# Substitutions in a minibinder against a Gemmatimonas OmpR family response regulator

Target, an OmpR family two-component response regulator from Gemmatimonas: MTAVRLHLLIVEDDEHVRHALRETLQEYAADVSEAATAQEGLTIASRQTLDAIILDLGLPDSTGLALCQSLRAFTQVPILVLSAMHDENSKVALLNAGADDYVTKPFSSAELVARIHAHVRRVSDRRDGISPVLLRLGDVELDLQQRVATRAGQPLRLTPTEWTLLRVLVAQRGRTMTHRQLFLAVWNREYGDASLHLRVHLTHLRRKIEANPAEPRFIVTDPGVGYRFEPPAADEPA

Starting minibinder: MKRKRSSSDEEEDDEEFDFFIELFIDIFEEARKNGEGPDIEKLKKIAKKLVEKFGPDAYDYLMDIVEILLQ

In silico complex, binder last:
């Protein structure tokens, strides 16, 4: 997938799981640092330049939430959480605390690697001021700067709120934004029912830009958590 | 240009439209907090103002919002 060599940190207390993760990531050309505890992970992350951090929730000296919060005090690199099944409230709390993704166990090696690279690319592009301006989503063409849209060559009108939602989601492409995160980013307020506002506007946006709004390809719901923009593949045809 | 008026005028209309949509949704939010149905008289007042400003297509849009929110 990518030729870029990444430096990753794995924080996992189980030696066998940590070994398997290291071998998986090294097979895909990554340099891997390892930590068995949250404190060791924080020490490594504070001393080394990392491209991403992969952490397990079951650490002996900290919760995954606390570790995410501590890491965000000094780094903005992608944090991916490996999780067994857990409730939606826990996922929301982790994302609000600064996690960029969670990967449900069991997972394939290819899935994990693809997610890591996608988030690294997103964060690198944002740091460098690179953001999509022109998007082609099937037969829909969007100019996010000029706020002009067509569907099959015909003018397509989006409301100001729909444009803003789209820009925010595209800027965070591949990363789930919680209802709270998205509401704050678009409405710039913490009060109000984010779920109601988002449901109305995203339902209308999907009807305008998705080929099948009932089975959306680009604006995807993470049930009970939030929404994300799934970009078309780099070489995906219209 | 797709608009019949200056771009500044259409931007103000679009912003006013979204403002009324947000007020409309807020009534459902308040109803959920109170455990009661939404205040129908407030909904009617907003719908009347929106239809007067933006035409009868605005009514269809508001009814679609009601359908979405009552699910």
């Amino acid at each position: 997938m990518t030729a870029v060599r990444l430096h990753l940190l794995i924080v996992e207390d189980d030696e066998h799981v940590r070994h398997a993760l290291r071998e998986t990531l090294q097979e895909y050309a990554a340099d891997v640092s390892e930590a068995a505890t949250a404190q060791e992970g924080l020490t490594i992350a504070s001393r080394q330049t990392l491209d991403a951090i992969i952490l397990d929730l079951g650490l002996p000296d900290s919760t995954g939430l606390a570790l995410c919060q501590s890491l965000r005090a000094f780094t903005q690199v992608p944090i991916l959480v490996l999780s067994a099944m857990h409730d939606e409230n826990s996922k929301v709390a982790l994302l609000n605390a600064g996690a960029d993704d969670y990967v449900t166990k069991p997972f394939s090696s290819a899935e994990l690697v693809a997610r890591i690279h996608a988030h690294v690319r997103r964060v690198s592009d944002r740091r460098d001021g690179i953001s999509p301006v022109l998007l082609r989503l099937g037969d829909v063409e969007l100019d996010l700067q000029q706020r002009v849209a067509t569907r099959a060559g015909q003018p397509l009108r989006l409301t100001p709120t729909e444009w803003t939602l789209l820009r925010v989601l595209v800027a965070q492409r591949g990363r789930t934004m919680t209802h709270r995160q998205l509401f704050l980013a678009v409405w710039n307020r913490e009060y109000g029912d984010a779920s109601l506002h988002l449901r109305v506007h995203l339902t209308h946006l999907r009807r305008k830009i998705e080929a099948n709004p009932a089975e959306p390809r680009f604006i995807v719901t993470d049930p009970g958590v939030g929404y994300r923009f799934e970009p078309p593949a780099a070489d995906e045809p219209a | 240009m797709k608009r019949k008026r200056s771009s500044s005028d259409e931007e103000e209309d679009d912003e006013e439209f979204d403002f009324f949509i947000e007020l409309f949704i807020d009534i459902f939010e308040e109803a959920r907090k109170n455990g009661e149905g939404p205040d129908i008289e407030k909904l009617k007042k907003i719908a009347k103002k929106l239809v007067e400003k933006f035409g009868p297509d605005a009514y269809d849009y508001l009814m679609d919002i009601v359908e979405i929110l009552l699910q």

All structures and outcomes described here are computational predictions, and none was measured experimentally.

## 1. E15P and D64K

The E15P/D64K design was classified as strongly affinity-reducing in prediction, and no reliable complex emerged. Binder D64, in helix 3, had formed a salt bridge with target R207 and a hydrogen bond with H204, whereas E15 only grazed P160. Lysine could repel R207 and proline could disturb helix 1, but their effects were not separated.

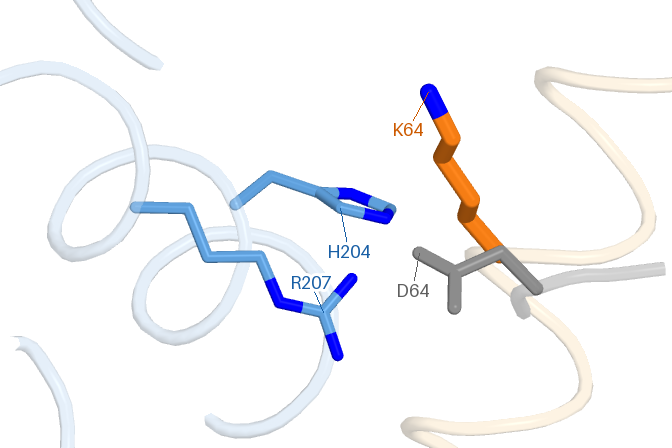
D64K overlaid on the earlier pose near target H204 and R207, with the old side chain gray, the new one orange and target residues blue. Only one of the repeated predictions is pictured each time, with dashes for its possible hydrogen bonds; some don't hold up in repeat predictions, and the text doesn't count them.

## 2. I65N

The model suggested that I65N left affinity about where it was. In helix 3, packing against target V200 and H204 gave way to a hydrogen bond with H204, while binder Y61 and D64 lost theirs to that histidine. These changes may have offset each other, and the starting design was kept.

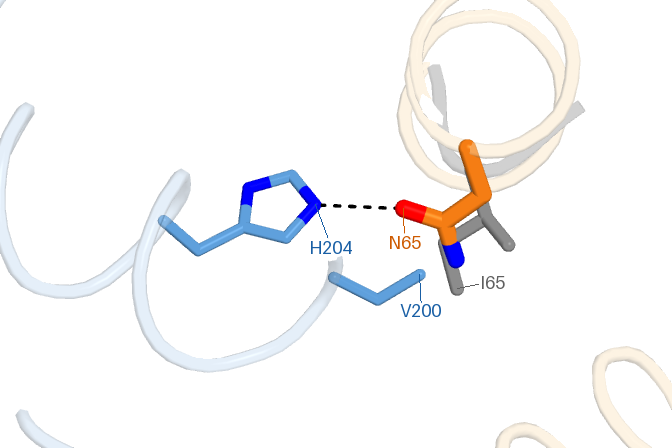
I65N with target V200 and H204.

## 3. E15D and E22R

The E15D/E22R variant was predicted to bind more weakly than the best design so far, and its placement was uncertain. Binder E22, in helix 1, had hydrogen-bonded to target W187, H197 and H201. Arginine cannot accept such bonds, making it a likelier cause than the peripheral E15D, although neither was tried alone.

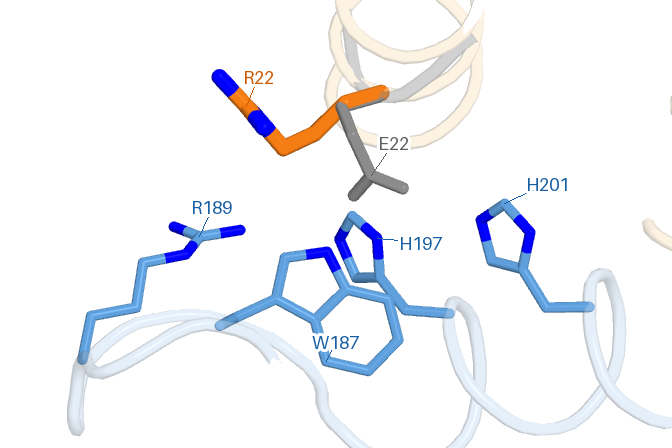
E22R overlaid on the earlier pose near target W187, R189, H197 and H201.

## 4. I21D and I25T

Calculations indicated that I21D with I25T strongly disfavored complex formation, leaving no dependable binding mode. In helix 1, I25 had rested on target L196, H197 and V200, and I21 had brushed H201. Together, the polar replacements probably removed hydrophobic surface needed there.

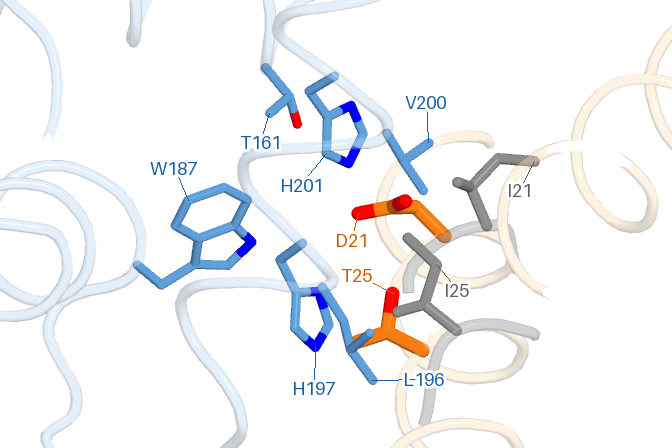
I21D and I25T overlaid on the earlier pose near target T161, W187, L196, H197, V200 and H201.

## 5. F17W and I65N

The F17W/I65N design was classified as affinity-enhancing in the model and became the best design so far. Binder N65 again replaced Y61 and D64 in hydrogen bonding to target H204. In helix 1, F17 had lacked a persistent contact, and W17 merely grazed target T159. Because I65N alone was neutral, the gain pointed to F17W or the combination, though the contacts did little to explain it.

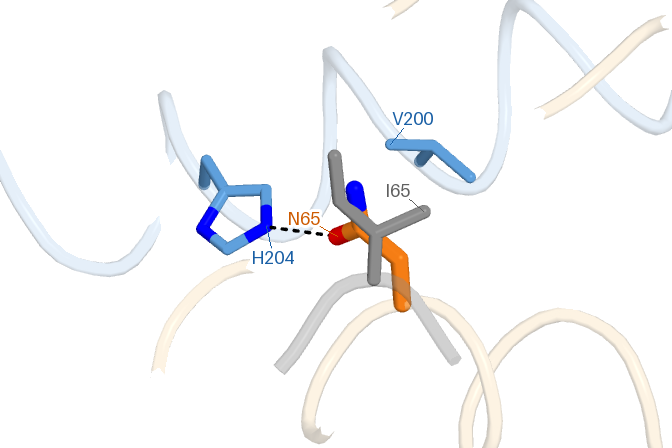
I65N with target V200 and H204.

## 6. F28L

The model suggested that F28L lowered affinity. Binder F28, in helix 1, had lightly touched target L196, and leucine made no lasting contact. Binder E29 now packed against L196 but lay near the like-charged target D193. The larger ring may have supported the local geometry.

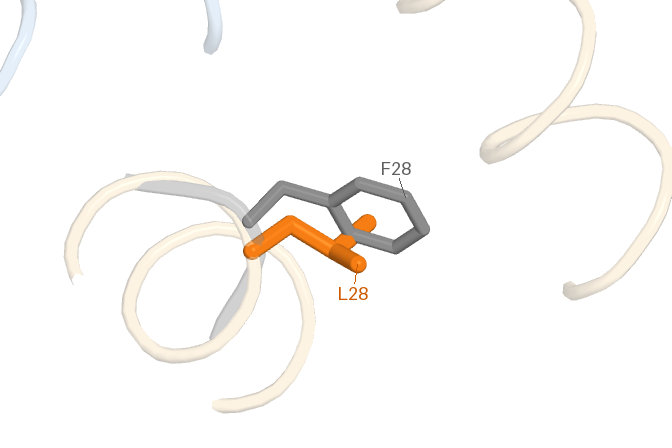
F28L, with no target residue close enough to be drawn.

## 7. L69E

Predicted binding of the L69E variant was far weaker than that of the best design so far, with no well-defined complex. Binder L69, in helix 3, had packed against target L196 and V200, where burying a carboxylate would probably be costly.

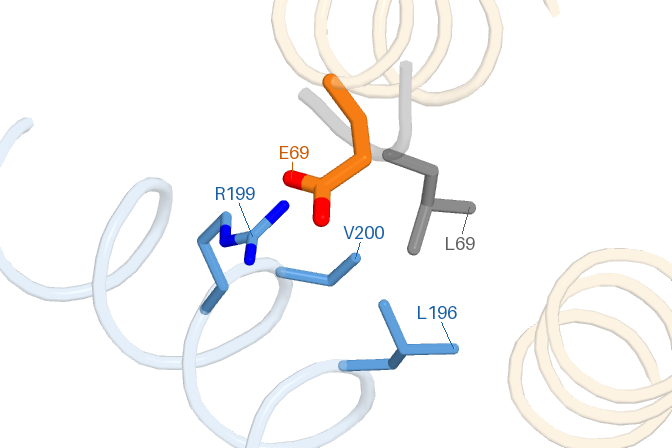
L69E overlaid on the earlier pose near target L196, R199 and V200.

## 8. D14E

Calculations indicated that D14E was roughly neutral toward complex formation, and it was not carried forward. The longer helix 1 side chain still lay against target P160 but lost the salt bridge to R157, suggesting that this ion pair contributed little.

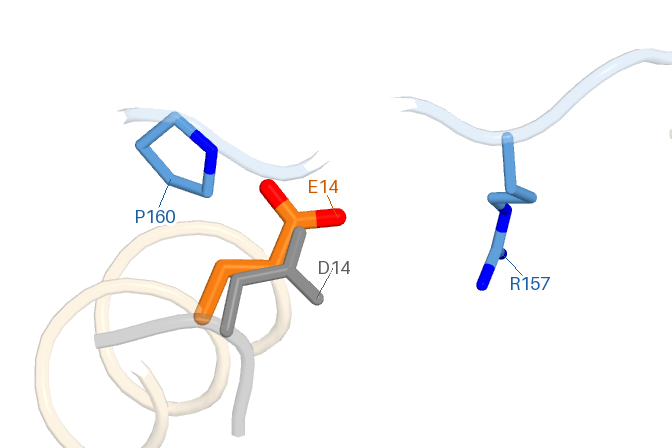
D14E with target R157 and P160.

## 9. I25M

I25M was classified as affinity-reducing in prediction. Methionine packed against the same target residues as isoleucine, L196, H197 and V200, so the contacts did not explain the decline. The more rigid, branched isoleucine may have fitted better.

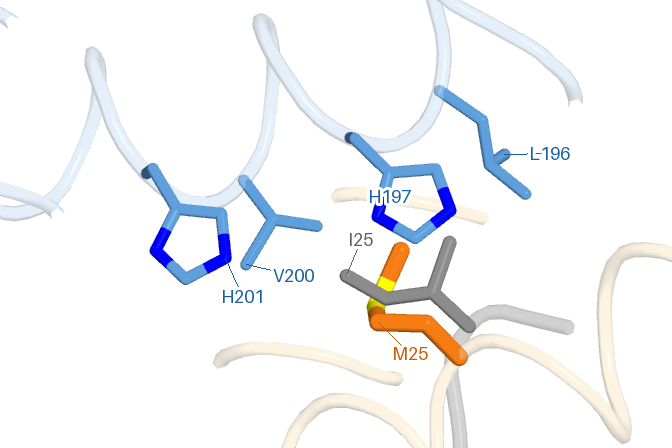
I25M with target L196, H197, V200 and H201.

## 10. D14H and D18S

The model suggested that D14H with D18S left affinity far lower than before. Binder D14 had engaged target R157 and P160, and D18 had hydrogen-bonded to the backbone and side chain of T161. Neither replacement held a contact, so this stretch of helix 1 apparently lost its anchorage. New contacts elsewhere, including binder E11 against target R157, did not compensate.

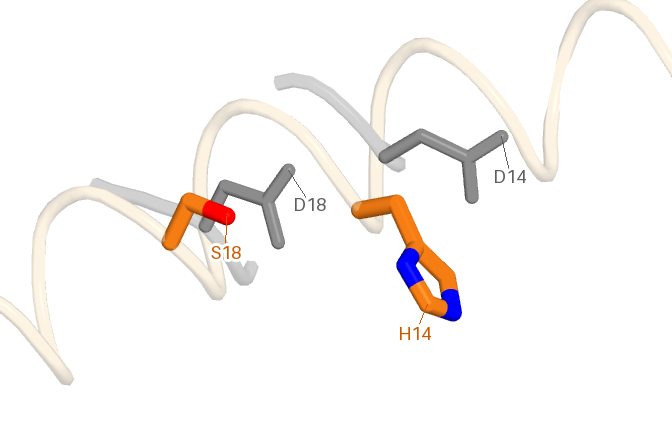
D14H and D18S, with the old binder overlaid on the new pose and no target residue close enough to be drawn.

## 11. D18L and Y61N

The D18L/Y61N variant was expected to bind far more weakly than the best design so far and could not be placed reliably. Leucine could not reproduce the hydrogen bonds of binder D18 to target T161, and asparagine removed the helix 3 ring that had rested on target H204. Either loss could have been responsible.

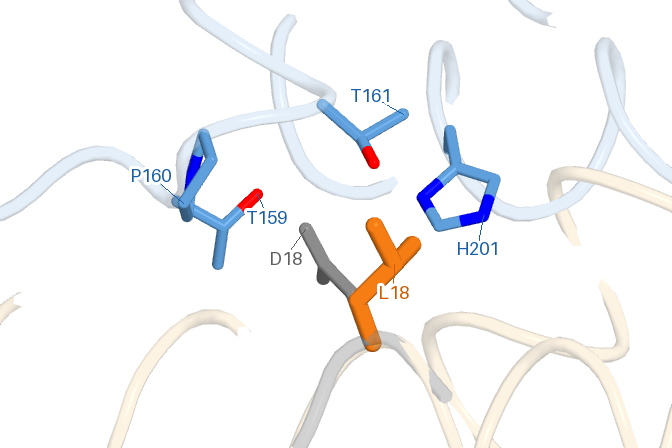
D18L overlaid on the earlier pose near target T159, P160, T161 and H201.

## 12. I68A

Calculations indicated that I68A disfavored complex formation. Binder I68, in helix 3, had packed against target R199, V200 and T203 and made a backbone hydrogen bond with R199. Alanine retained only the R199 packing, and binder D26 lost its bonds to target R189 and H197. Bulk at position 68 probably helped seat both helices.

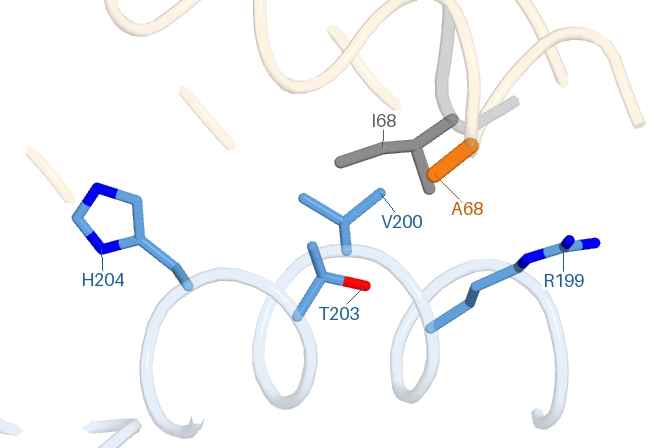
I68A with target R199, V200, T203 and H204.

## 13. E22K and E29P

The E22K/E29P design was classified as strongly affinity-reducing in the model, which found no convincing complex. Lysine replaced a binder carboxylate that had bonded to target W187, H197, H201 and R189. Proline replaced E29, which had contacted target G192 and D193, and may have distorted helix 1. The individual effects remained unresolved.

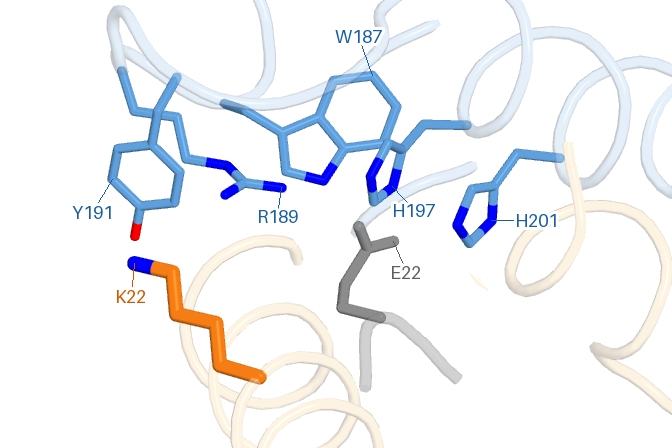
E22K overlaid on the earlier pose near target W187, R189, Y191, H197 and H201.

## 14. E22D

The model suggested that E22D raised affinity greatly, and it was carried forward. Aspartate kept the hydrogen bonds to target W187, H197 and H201 but gave up the R189 salt bridge, while binder R32 moved away from target L196 and the like-charged R199. The shorter acid may have held the same network with less strain, although the contacts alone did not account for so large a gain.

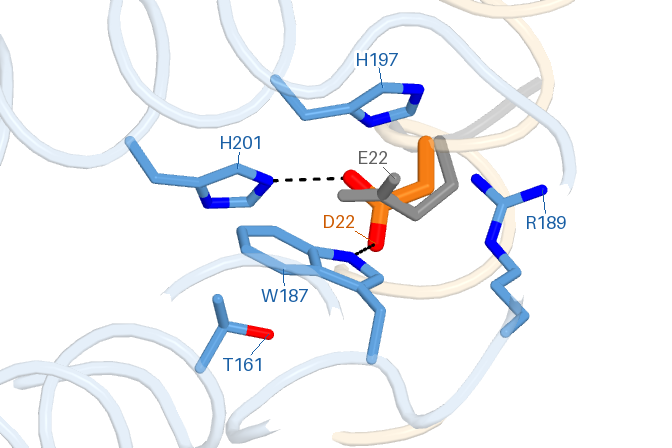
E22D with target T161, W187, R189, H197 and H201.

## 15. L69Y

Computed binding of the L69Y variant was far weaker than that of the best design so far. Tyrosine still packed against target L196 but lost V200. Together with L69E, this suggested that the site suited a compact, nonpolar side chain.

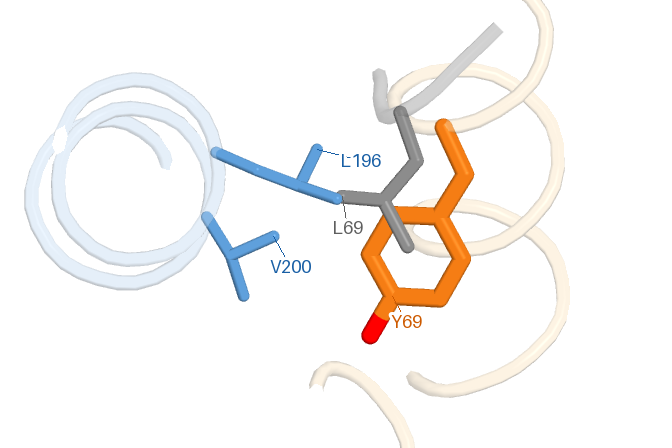
L69Y near target L196 and V200, with the old binder overlaid on the new pose.

## 16. E29A

Calculations indicated that E29A favored complex formation, and it became the best design so far. Binder E29 had packed against target L196 and D193, bringing two negative charges together. Alanine made only slight contact with either, so relief of repulsion probably outweighed the lost packing.

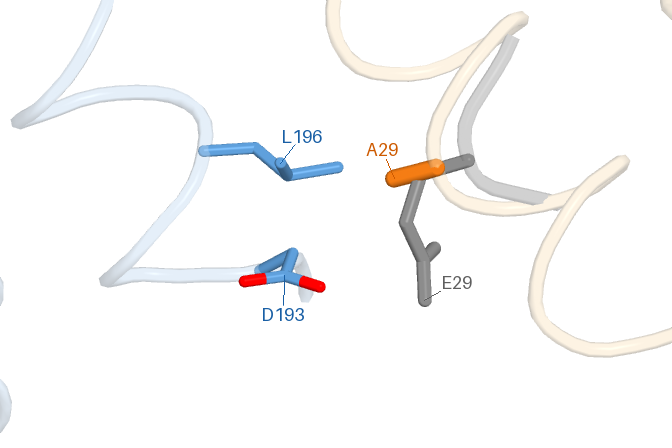
E29A with target D193 and L196.

## 17. A29Y

A29Y was classified as affinity-neutral in prediction and was not retained. Tyrosine packed along the target loop at Y191, G192 and D193, and binder D26 and E30 also reached Y191. The extra contacts brought no clear benefit, suggesting that removing the negative charge mattered more than size at position 29.

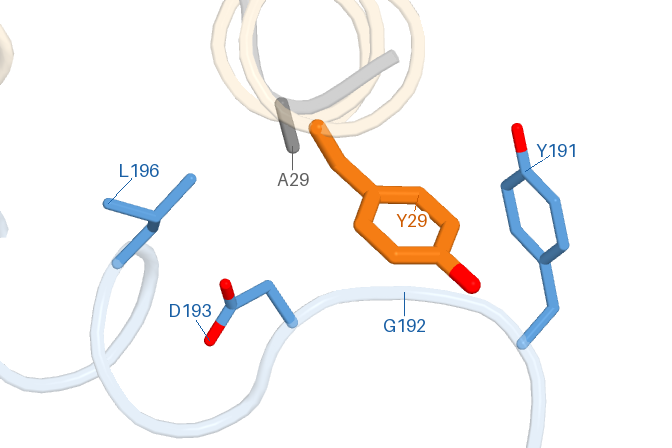
A29Y with target Y191, G192, D193 and L196.

## Final design and target preferences

The best design overall, from design 16, carried F17W, E22D, E29A and I65N and was predicted to bind far more strongly than the starting minibinder.

Final sequence: MKRKRSSSDEEEDDEEWDFFIDLFIDIFAEARKNGEGPDIEKLKKIAKKLVEKFGPDAYDYLMDNVEILLQ

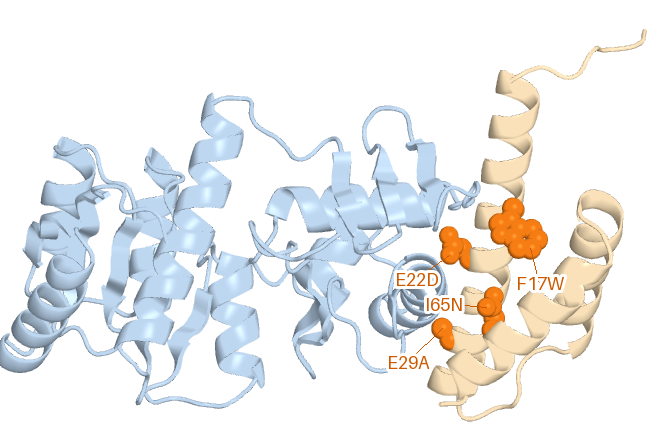
The final complex, with the target pale blue, the binder pale orange and side chains differing from the start as orange spheres.

The predictions favored a hydrophobic center, with binder I25, I68 and L69 covering the target helix around L196 and V200. Beside it, they favored an acid at binder position 22, preferably aspartate, facing target W187, H197 and H201. Binder D18 bonded to target T161, and D14, D26 and D64 paired with target R157, R189 and R207, although the R157 bridge appeared dispensable. Binder Y61 and N65 met target H204. The model also preferred phenylalanine over leucine at binder position 28, alanine or tyrosine at 29, and tryptophan at 17, which was assessed only alongside I65N.

The predictions disfavored an acid near target D193, shrinking binder I68, methionine at 25, and a charge or large ring at 69. Designs that made positions 22 or 64 basic, removed D18 or put proline in helix 1 also fared worse in the model, though each carried a second substitution.